# Tuning a minibinder against a DUF306 protein

Our target is a DUF306 domain-containing protein from Nonlabens, possibly a single domain of it: MKTFVSIFLVGFLLISLNSCDETRQVLNTGSRVELNGSYNVTQLNGTTVNNNQTINFNGLGKTVSGNAGCNTYNASFTIETYQLTIGDVALTRKSCPDMKAENDFLAALDKVTSYQKTDGTLNLLDANNNIVIKAAAAN

We start from a minibinder of 72 residues: WRRRLARYLRENEELLETASPEQIAEGLRIWERRNPPENLEDGEIIEEMIRLARTDRRAFRRRVRWVIRRYA

This is the structural model for those sequences.
């Protein structure tokens, strides 16, 4: 009635943790593979735009970067079970006559919590599942 | 250090097969910043991988697999 039960319980827990962690890693890696690439922004909050705004996901480095309209931007991202979190955005310090397009893009980017990708179209969604950014894969 | 690199490469094998050379270079440099090499020889592994990714994709894949097999 002694120590053998405790040893088996600990061993079982360790095996279970490894299995759950491995499955989560596969799912998260799959999302990074799917996101990985370059995109040209075509819509912000449902409005068609042509501001030369770009989104480049690097799945290896877990970074997102591109042209926000005036400045270039860089941020980290994380994926957890199909949830996309974009970290603090670093910008260059260029000044342009019209900053509205950049400000609109960065505001939309700040709302992003998930994504969908279908046939080369990337949709970035907010917490209410509204598409805040639509972008086409850059070939 | 080399064991951590091997684990990173193994976890990202599919991305390493499909990513552009520029994405591989950026990714490896970001990993190196987060995991500073302990000596010059370790740092040269990263630079070699970046060079191969840009110039000889087949050799790059062989080097990645070799590192994984040797140290993972």
């Amino acid at each position: 009635m002694k120590t053998f039960v405790s040893i088996f319980l600990v061993g079982f827990l360790l095996i279970s943790l490894n299995s759950c962690d491995e499955t989560r890693q596969v799912l998260n890696t799959g999302s990074r593979v799917e996101l990985n690439g370059s995109y040209n922004v075509t819509q912000l909050n449902g409005t068609t735009v042509n501001n030369n705004q770009t989104i480049n996901f690097n799945g290896l480095g877990k970074t997102v970067s591109g042209n926000a309209g005036c400045n270039t931007y860089n941020a980290s991202f994380t994926i957890e079970t199909y949830q996309l979190t974009i970290g603090d955005v670093a910008l260059t310090r260029k000044s342009c006559p019209d900053m509205k397009a950049e400000n609109d893009f960065l505001a939309a980017l700040d709302k992003v919590t998930s994504y969908q990708k279908t046939d080369g179209t990337l949709n970035l969604l907010d917490a209410n599942n509204n598409i805040v950014i639509k972008a086409a894969a850059a070939n | 250090w080399r064991r951590r690199l091997a684990r990173y490469l193994r976890e990202n094998e599919e991305l390493l097969e499909t990513a552009s050379p520029e994405q591989i270079a950026e990714g490896l440099r970001i990993w190196e910043r987060r995991n500073p090499p302990e000596n010059l020889e370790d740092g040269e592994i990263i630079e070699e991988m970046i060079r191969l990714a840009r110039t000889d994709r087949r050799a790059f894949r062989r080097r990645v697999r070799w590192v994984i097999r040797r140290y993972a």

The site centres on a target loop made of G59, L60 and G61. Beside it are a polar patch, including N36, N56 and N58, and a helix carrying R32 and V33. The binder surrounds target L60 with N12, L15 and L16 from its first helix and I24 from its second, while its Y8 hydrogen-bonds to the L60 backbone. The second helix also reaches the polar patch and target G61.

Every structure and every effect on binding described here comes from computation, not experiment. A script chooses the mutations, and each design is built on and compared with the current lead, the best so far. Mutations are always in the binder.

## 1. A6V and E14D

We begin in the first helix, where A6 has no lasting contact with the target and E14 rests against target V33. The pair is predicted to be advantageous, and both mutations go forward in the current lead. V6 remains out of contact, and the shorter D14 only grazes V33. These contacts do not explain the gain, and we cannot assign it to either mutation.

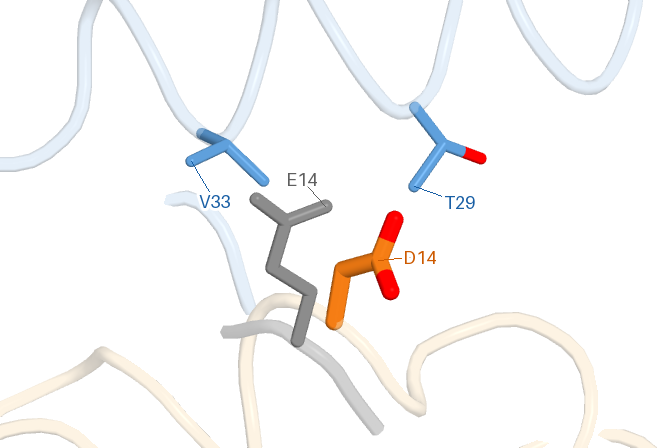
E14D near target T29 and V33, with the old side chain in gray, the new one in orange and target residues in blue. The close-ups each come from a single predicted structure, whose polar contacts are dashed; the text goes by what most predictions agree on, which may be fewer bonds.

## 2. A19L

A19 lies in the loop between the binder's first two helices, just brushing target N36 and L60. With leucine here, the design is far less likely to bind, by the model. No reliable bound arrangement emerges, perhaps because there is too little room for a bulky side chain.

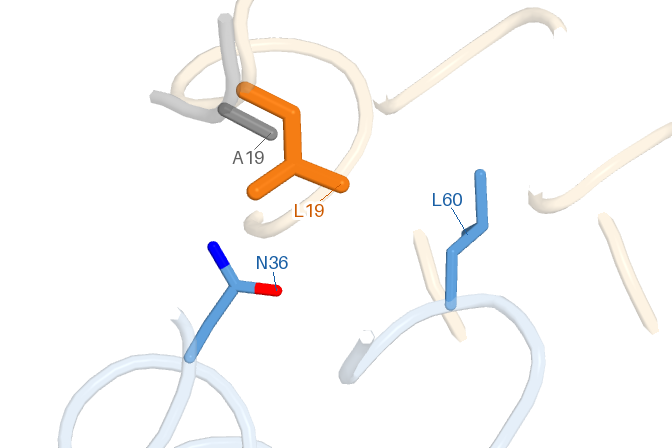
A19L beside target N36 and L60.

## 3. L15S and A19S

Now serine replaces both that loop alanine and L15, a first-helix residue nestled among target R32, V33, N36, G59 and L60. The predicted effect is strongly negative, and the model cannot place the binder with confidence. Losing leucine's broad nonpolar surface is a plausible cause, although this design alone cannot separate the mutations.

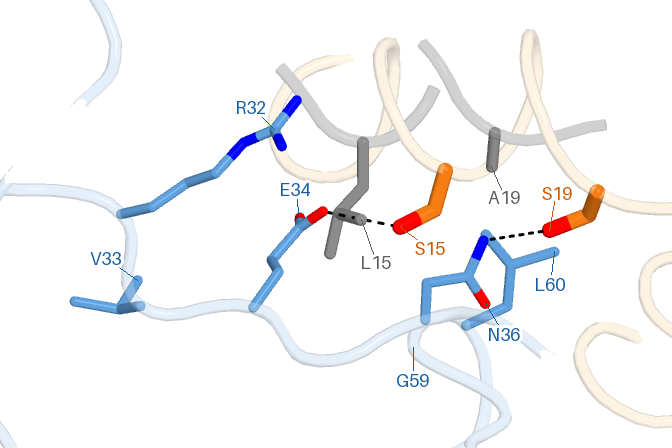
L15S and A19S with target R32, V33, E34, N36, G59 and L60.

## 4. I30L

In the second helix, I30 lies against target G61. Its isomer, leucine, underperforms badly in silico. L30 still meets G61, and binder Q23 even gains a packing contact with target N58, so the contacts leave the drop unexplained. Glycine exposes its backbone to close approach, and the exact shape laid over it may matter.

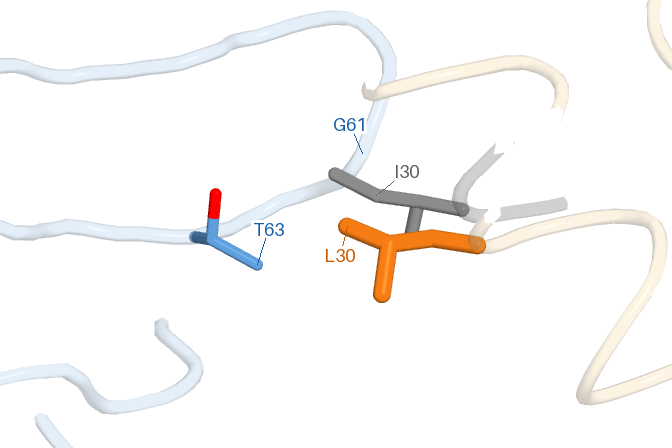
I30L next to target G61 and T63.

## 5. L16H

Histidine replaces L16, part of the first helix's nonpolar wall around target L60. This is predicted to be severely damaging, and the binder's position becomes uncertain. A flat, polar imidazole ring is probably a poor partner for the target's aliphatic side chain.

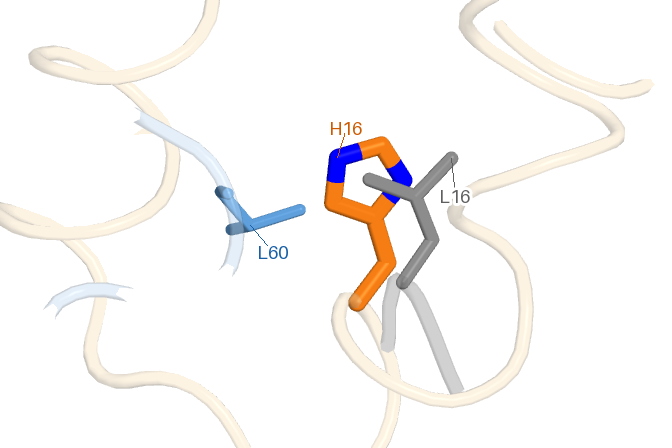
L16H and target L60.

## 6. Q23T

Q23, in the second helix, hydrogen-bonds to target N36 and the backbone of F57, while its own backbone bonds to target N58. Threonine makes the design much less likely to bind, by the model. Only the bond to N58 survives at this position. Threonine's short side chain and lone hydroxyl apparently cannot replace an amide, which donates and accepts hydrogen bonds through separate atoms.

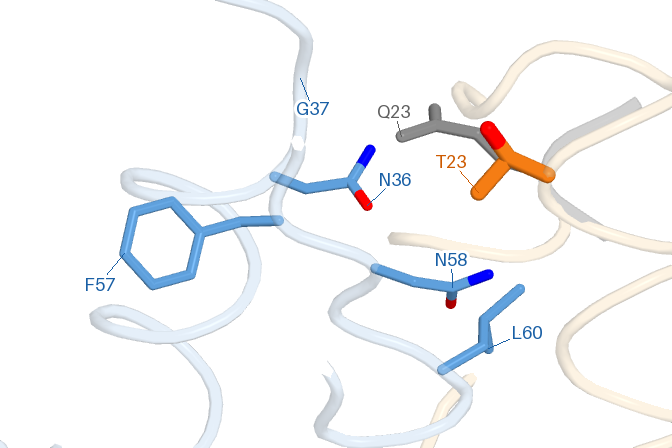
Q23T among target N36, G37, F57, N58 and L60.

## 7. A19V

We return to the loop and put valine in place of A19, at the fringe of target N36 and L60. The predicted effect is sharply negative, with no dependable complex to inspect. Valine is smaller than leucine but branches next to the backbone, so both may crowd this spot or distort the loop.

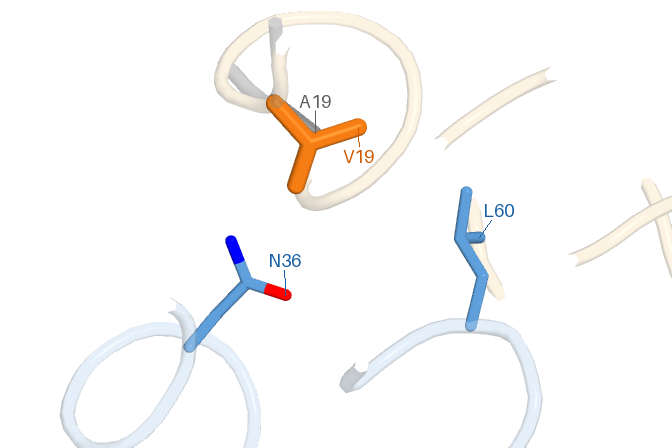
A19V beside target N36 and L60.

## 8. I24A and E26R

Both mutations fall in the second helix. I24 leans on target L60, while E26, hydrogen-bonded to target N58 at the start, only skims it in the current lead. Together they are predicted to be highly damaging, and the model finds no convincing placement. Alanine may leave a gap beside L60, and arginine adds length and reverses a charge. Either or both could be responsible.

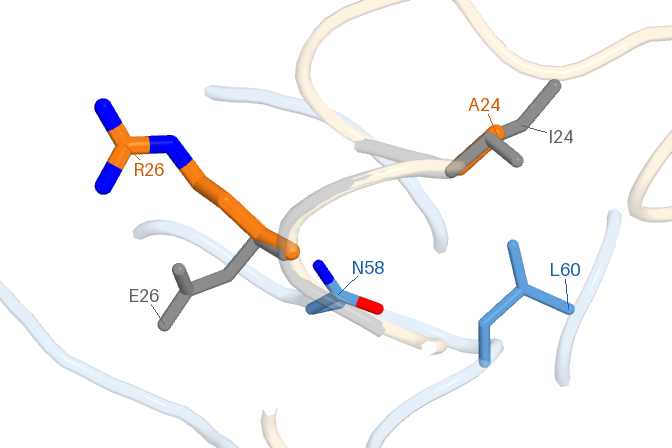
I24A and E26R near target N58 and L60, with the variant superimposed on the earlier design's pose.

## 9. I24V and I30T

Here two isoleucines shrink: I24, against target L60, becomes valine, and I30, against target G61, becomes threonine. The design underperforms in silico. Both new residues keep those partners, and binder Y8 now also presses against L60. However, binder N12 loses its hydrogen bond to target R32, and binder L15 loses touch with R32 and V33. Changes in the second helix may thus alter how the first one sits, though we cannot say which mutation does it.

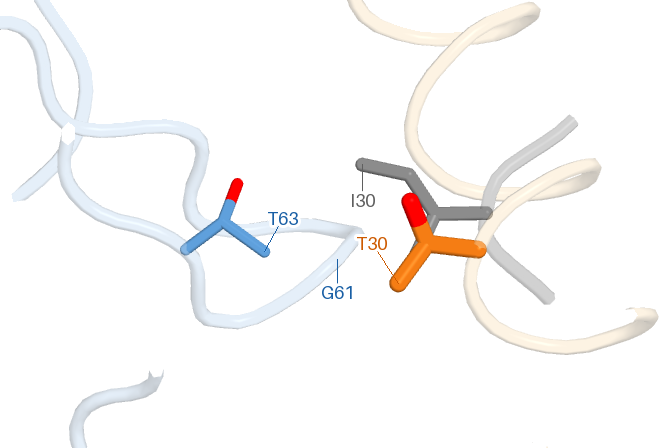
I30T next to target G61 and T63.

## 10. L16W

L16, alongside target L60, now becomes tryptophan. The predicted effect is negative, though milder than with histidine. W16 maintains the contact with L60. Taken together, these variants suggest that a hydrophobic side chain can preserve the contact, but that leucine's shape fits better than either ring.

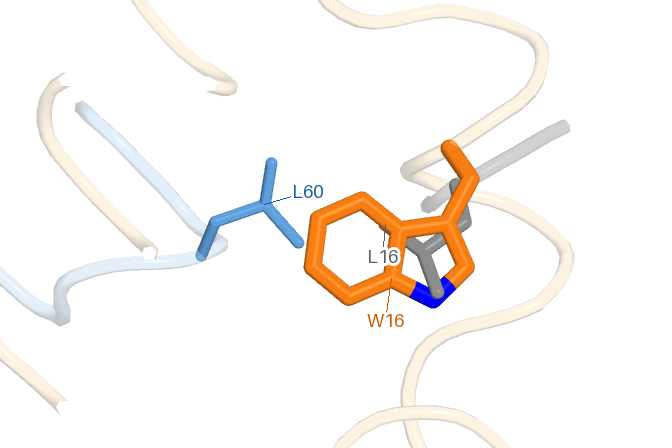
L16W and target L60.

## 11. Q23N

Asparagine shortens Q23, the residue hydrogen-bonded to target N36, F57 and N58, by one methylene. The design is more likely to bind, by the model, and becomes the current lead. N23 keeps those bonds, adds one to target N56 and settles against N58. Given the threonine result, the amide seems to be the important feature, with the shorter linker seating it more snugly in the polar patch.

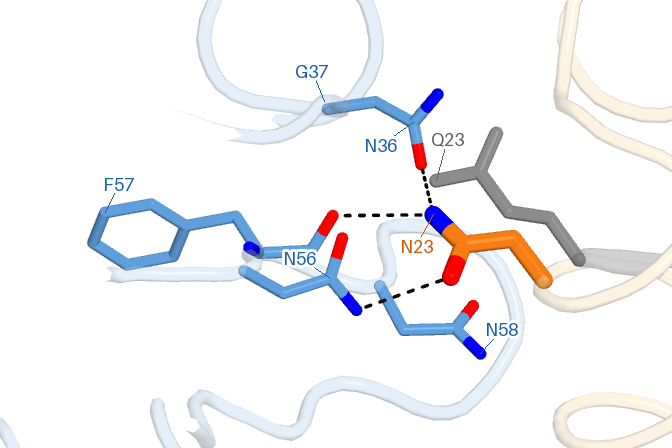
Q23N among target N36, G37, N56, F57 and N58.

## 12. I30L

Leucine again replaces I30 over target G61, this time with N23 in place. The mutation is predicted to be damaging, although less so than before. L30 still touches G61, so again no lost contact accounts for it. Seeing the same direction in two backgrounds supports a preference for isoleucine's shape.

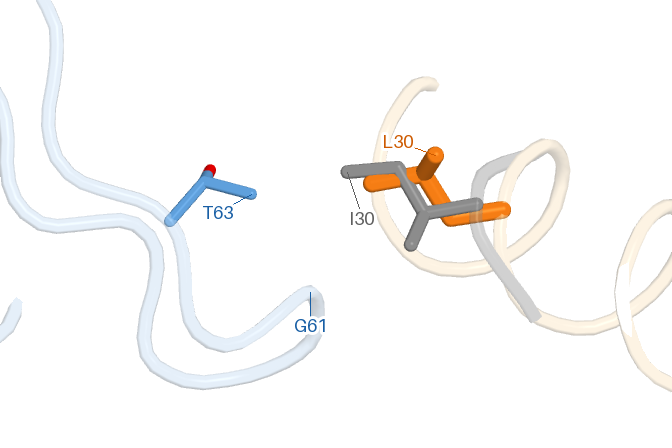
I30L with target G61 and T63.

## 13. R34Q

Farther along the second helix, R34 hydrogen-bonds to the backbone of target G61. The glutamine variant underperforms the current lead in silico. Q34 makes no persistent contact with the target, probably because it lacks arginine's reach. The loss of positive charge may contribute too.

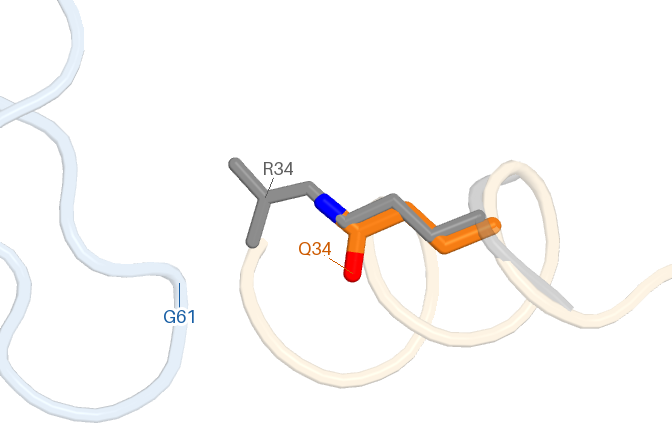
R34Q near target G61.

## 14. L15E

Glutamate takes the place of L15, which spans the target from R32 and V33 across to N36, G59 and L60. By the model, this design is far less likely to bind, and its docking is unresolved. One might hope for a salt bridge to R32, but the cost of putting a charge into this closely packed spot probably dominates.

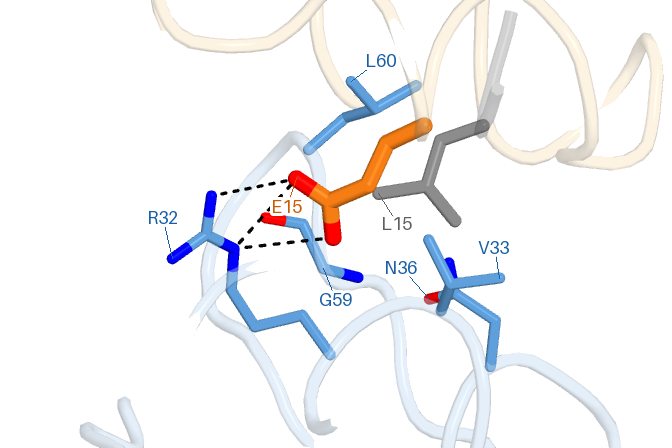
L15E amid target R32, V33, N36, G59 and L60.

## 15. R10M

R10 sits in the first helix and has no stable partner on the target. Methionine is predicted to be tolerated, with essentially no change. M10 does not engage the target either, which likely explains the indifference. The current lead keeps its arginine.

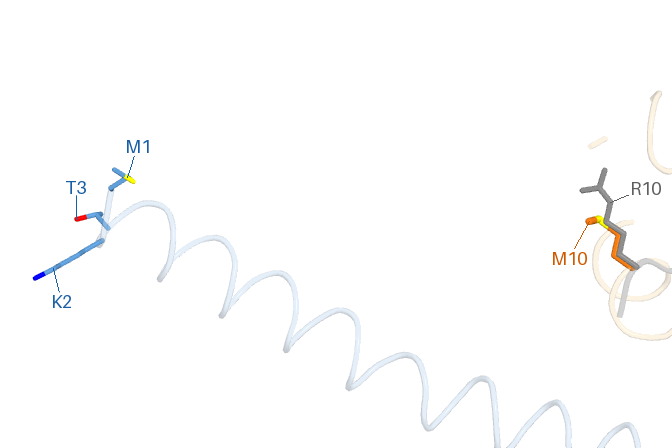
R10M with target M1, K2 and T3.

## 16. A19S

Serine now replaces A19 on its own, at the loop position that lightly touches target N36 and L60. The design outperforms the current lead in silico and takes its place. S19 forms a hydrogen bond to N36. Serine seems small enough to fit where leucine and valine do not, while offering a hydroxyl to the target's amide. In hindsight, this points to L15S as the problem in design 3, although that background also lacks N23.

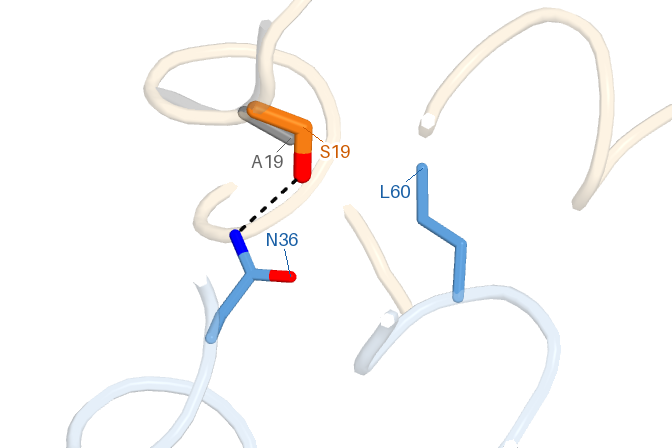
A19S beside target N36 and L60.

## 17. E26M

Methionine replaces E26, a second-helix residue in only glancing contact with target N58. The predicted effect is strongly negative. M26 touches N58 just as lightly, but the binder shifts on the target. The local contacts do not explain so large a loss; glutamate's charge or polarity may help set the binder's orientation.

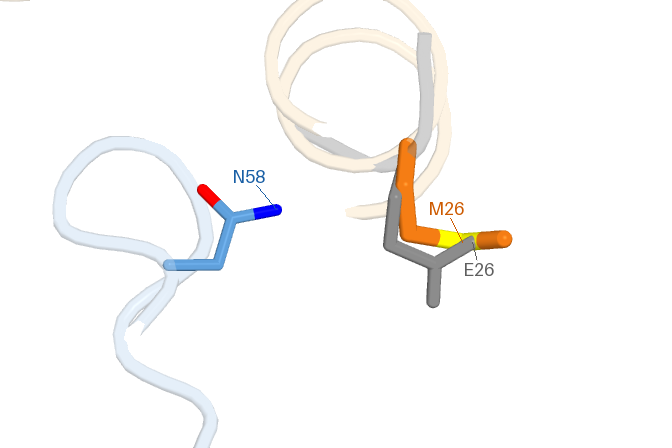
E26M near target N58.

## 18. L15Q

L15, lying between the target's R32–V33 helix and its L60 loop, becomes glutamine. This is predicted to be very damaging, and the model offers no trustworthy complex. Since glutamine is neutral, charge alone cannot explain the pattern at this position. Serine, glutamate and glutamine are all polar, so the likely requirement is leucine's nonpolar bulk.

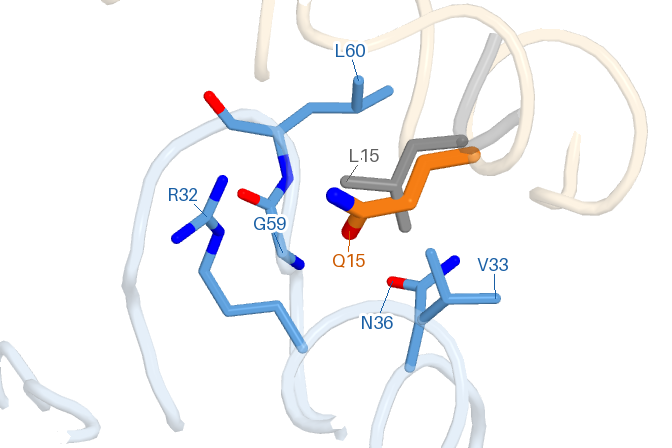
L15Q amid target R32, V33, N36, G59 and L60.

## What this target wants

The best design overall is design 16, which carries A6V, E14D, A19S and Q23N. By the model, it is far more likely to bind than the starting binder, and its interface is predicted with confidence.

Its sequence is: WRRRLVRYLRENEDLLETSSPENIAEGLRIWERRNPPENLEDGEIIEEMIRLARTDRRAFRRRVRWVIRRYA

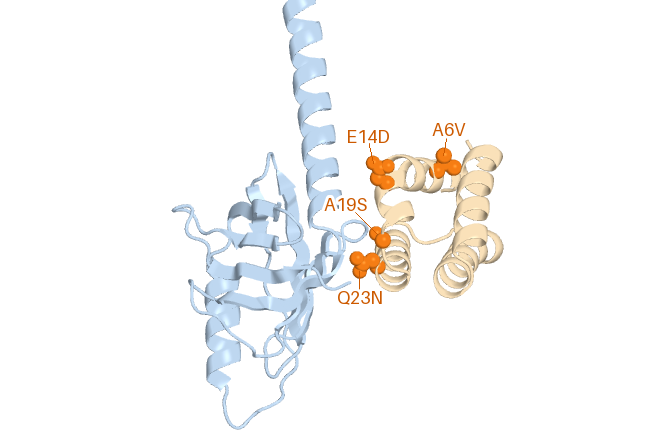
The whole final complex, with the target in pale blue, the binder in pale orange and side chains that differ from the start as orange spheres.

The predictions favor an aliphatic cradle around target L60, built from binder L15, L16 and I24. Polar residues at 15 and rings at 16 are best avoided. The case for isoleucine at 24 is less direct, since it changes only alongside other mutations. Binder Y8 and N12 border the cradle with hydrogen bonds to the target's L60 backbone and R32, respectively, though neither is varied here.

At the target's polar patch, the predictions favor short hydrogen-bonding side chains. Asparagine at binder position 23 engages target N36, N56, F57 and N58, and serine at 19 also bonds to N36. Avoid trading the amide at 23 for threonine, or placing branched hydrophobic residues at 19.

Over target G61, the model prefers isoleucine to leucine at binder position 30. It also favors keeping binder E26 and R34, although neither holds a steady contact in the final complex, so a faint contact is no guarantee that a position is free to change. Overall, the predictions favor close nonpolar packing around the target's L60 and compact polar partners for its asparagines.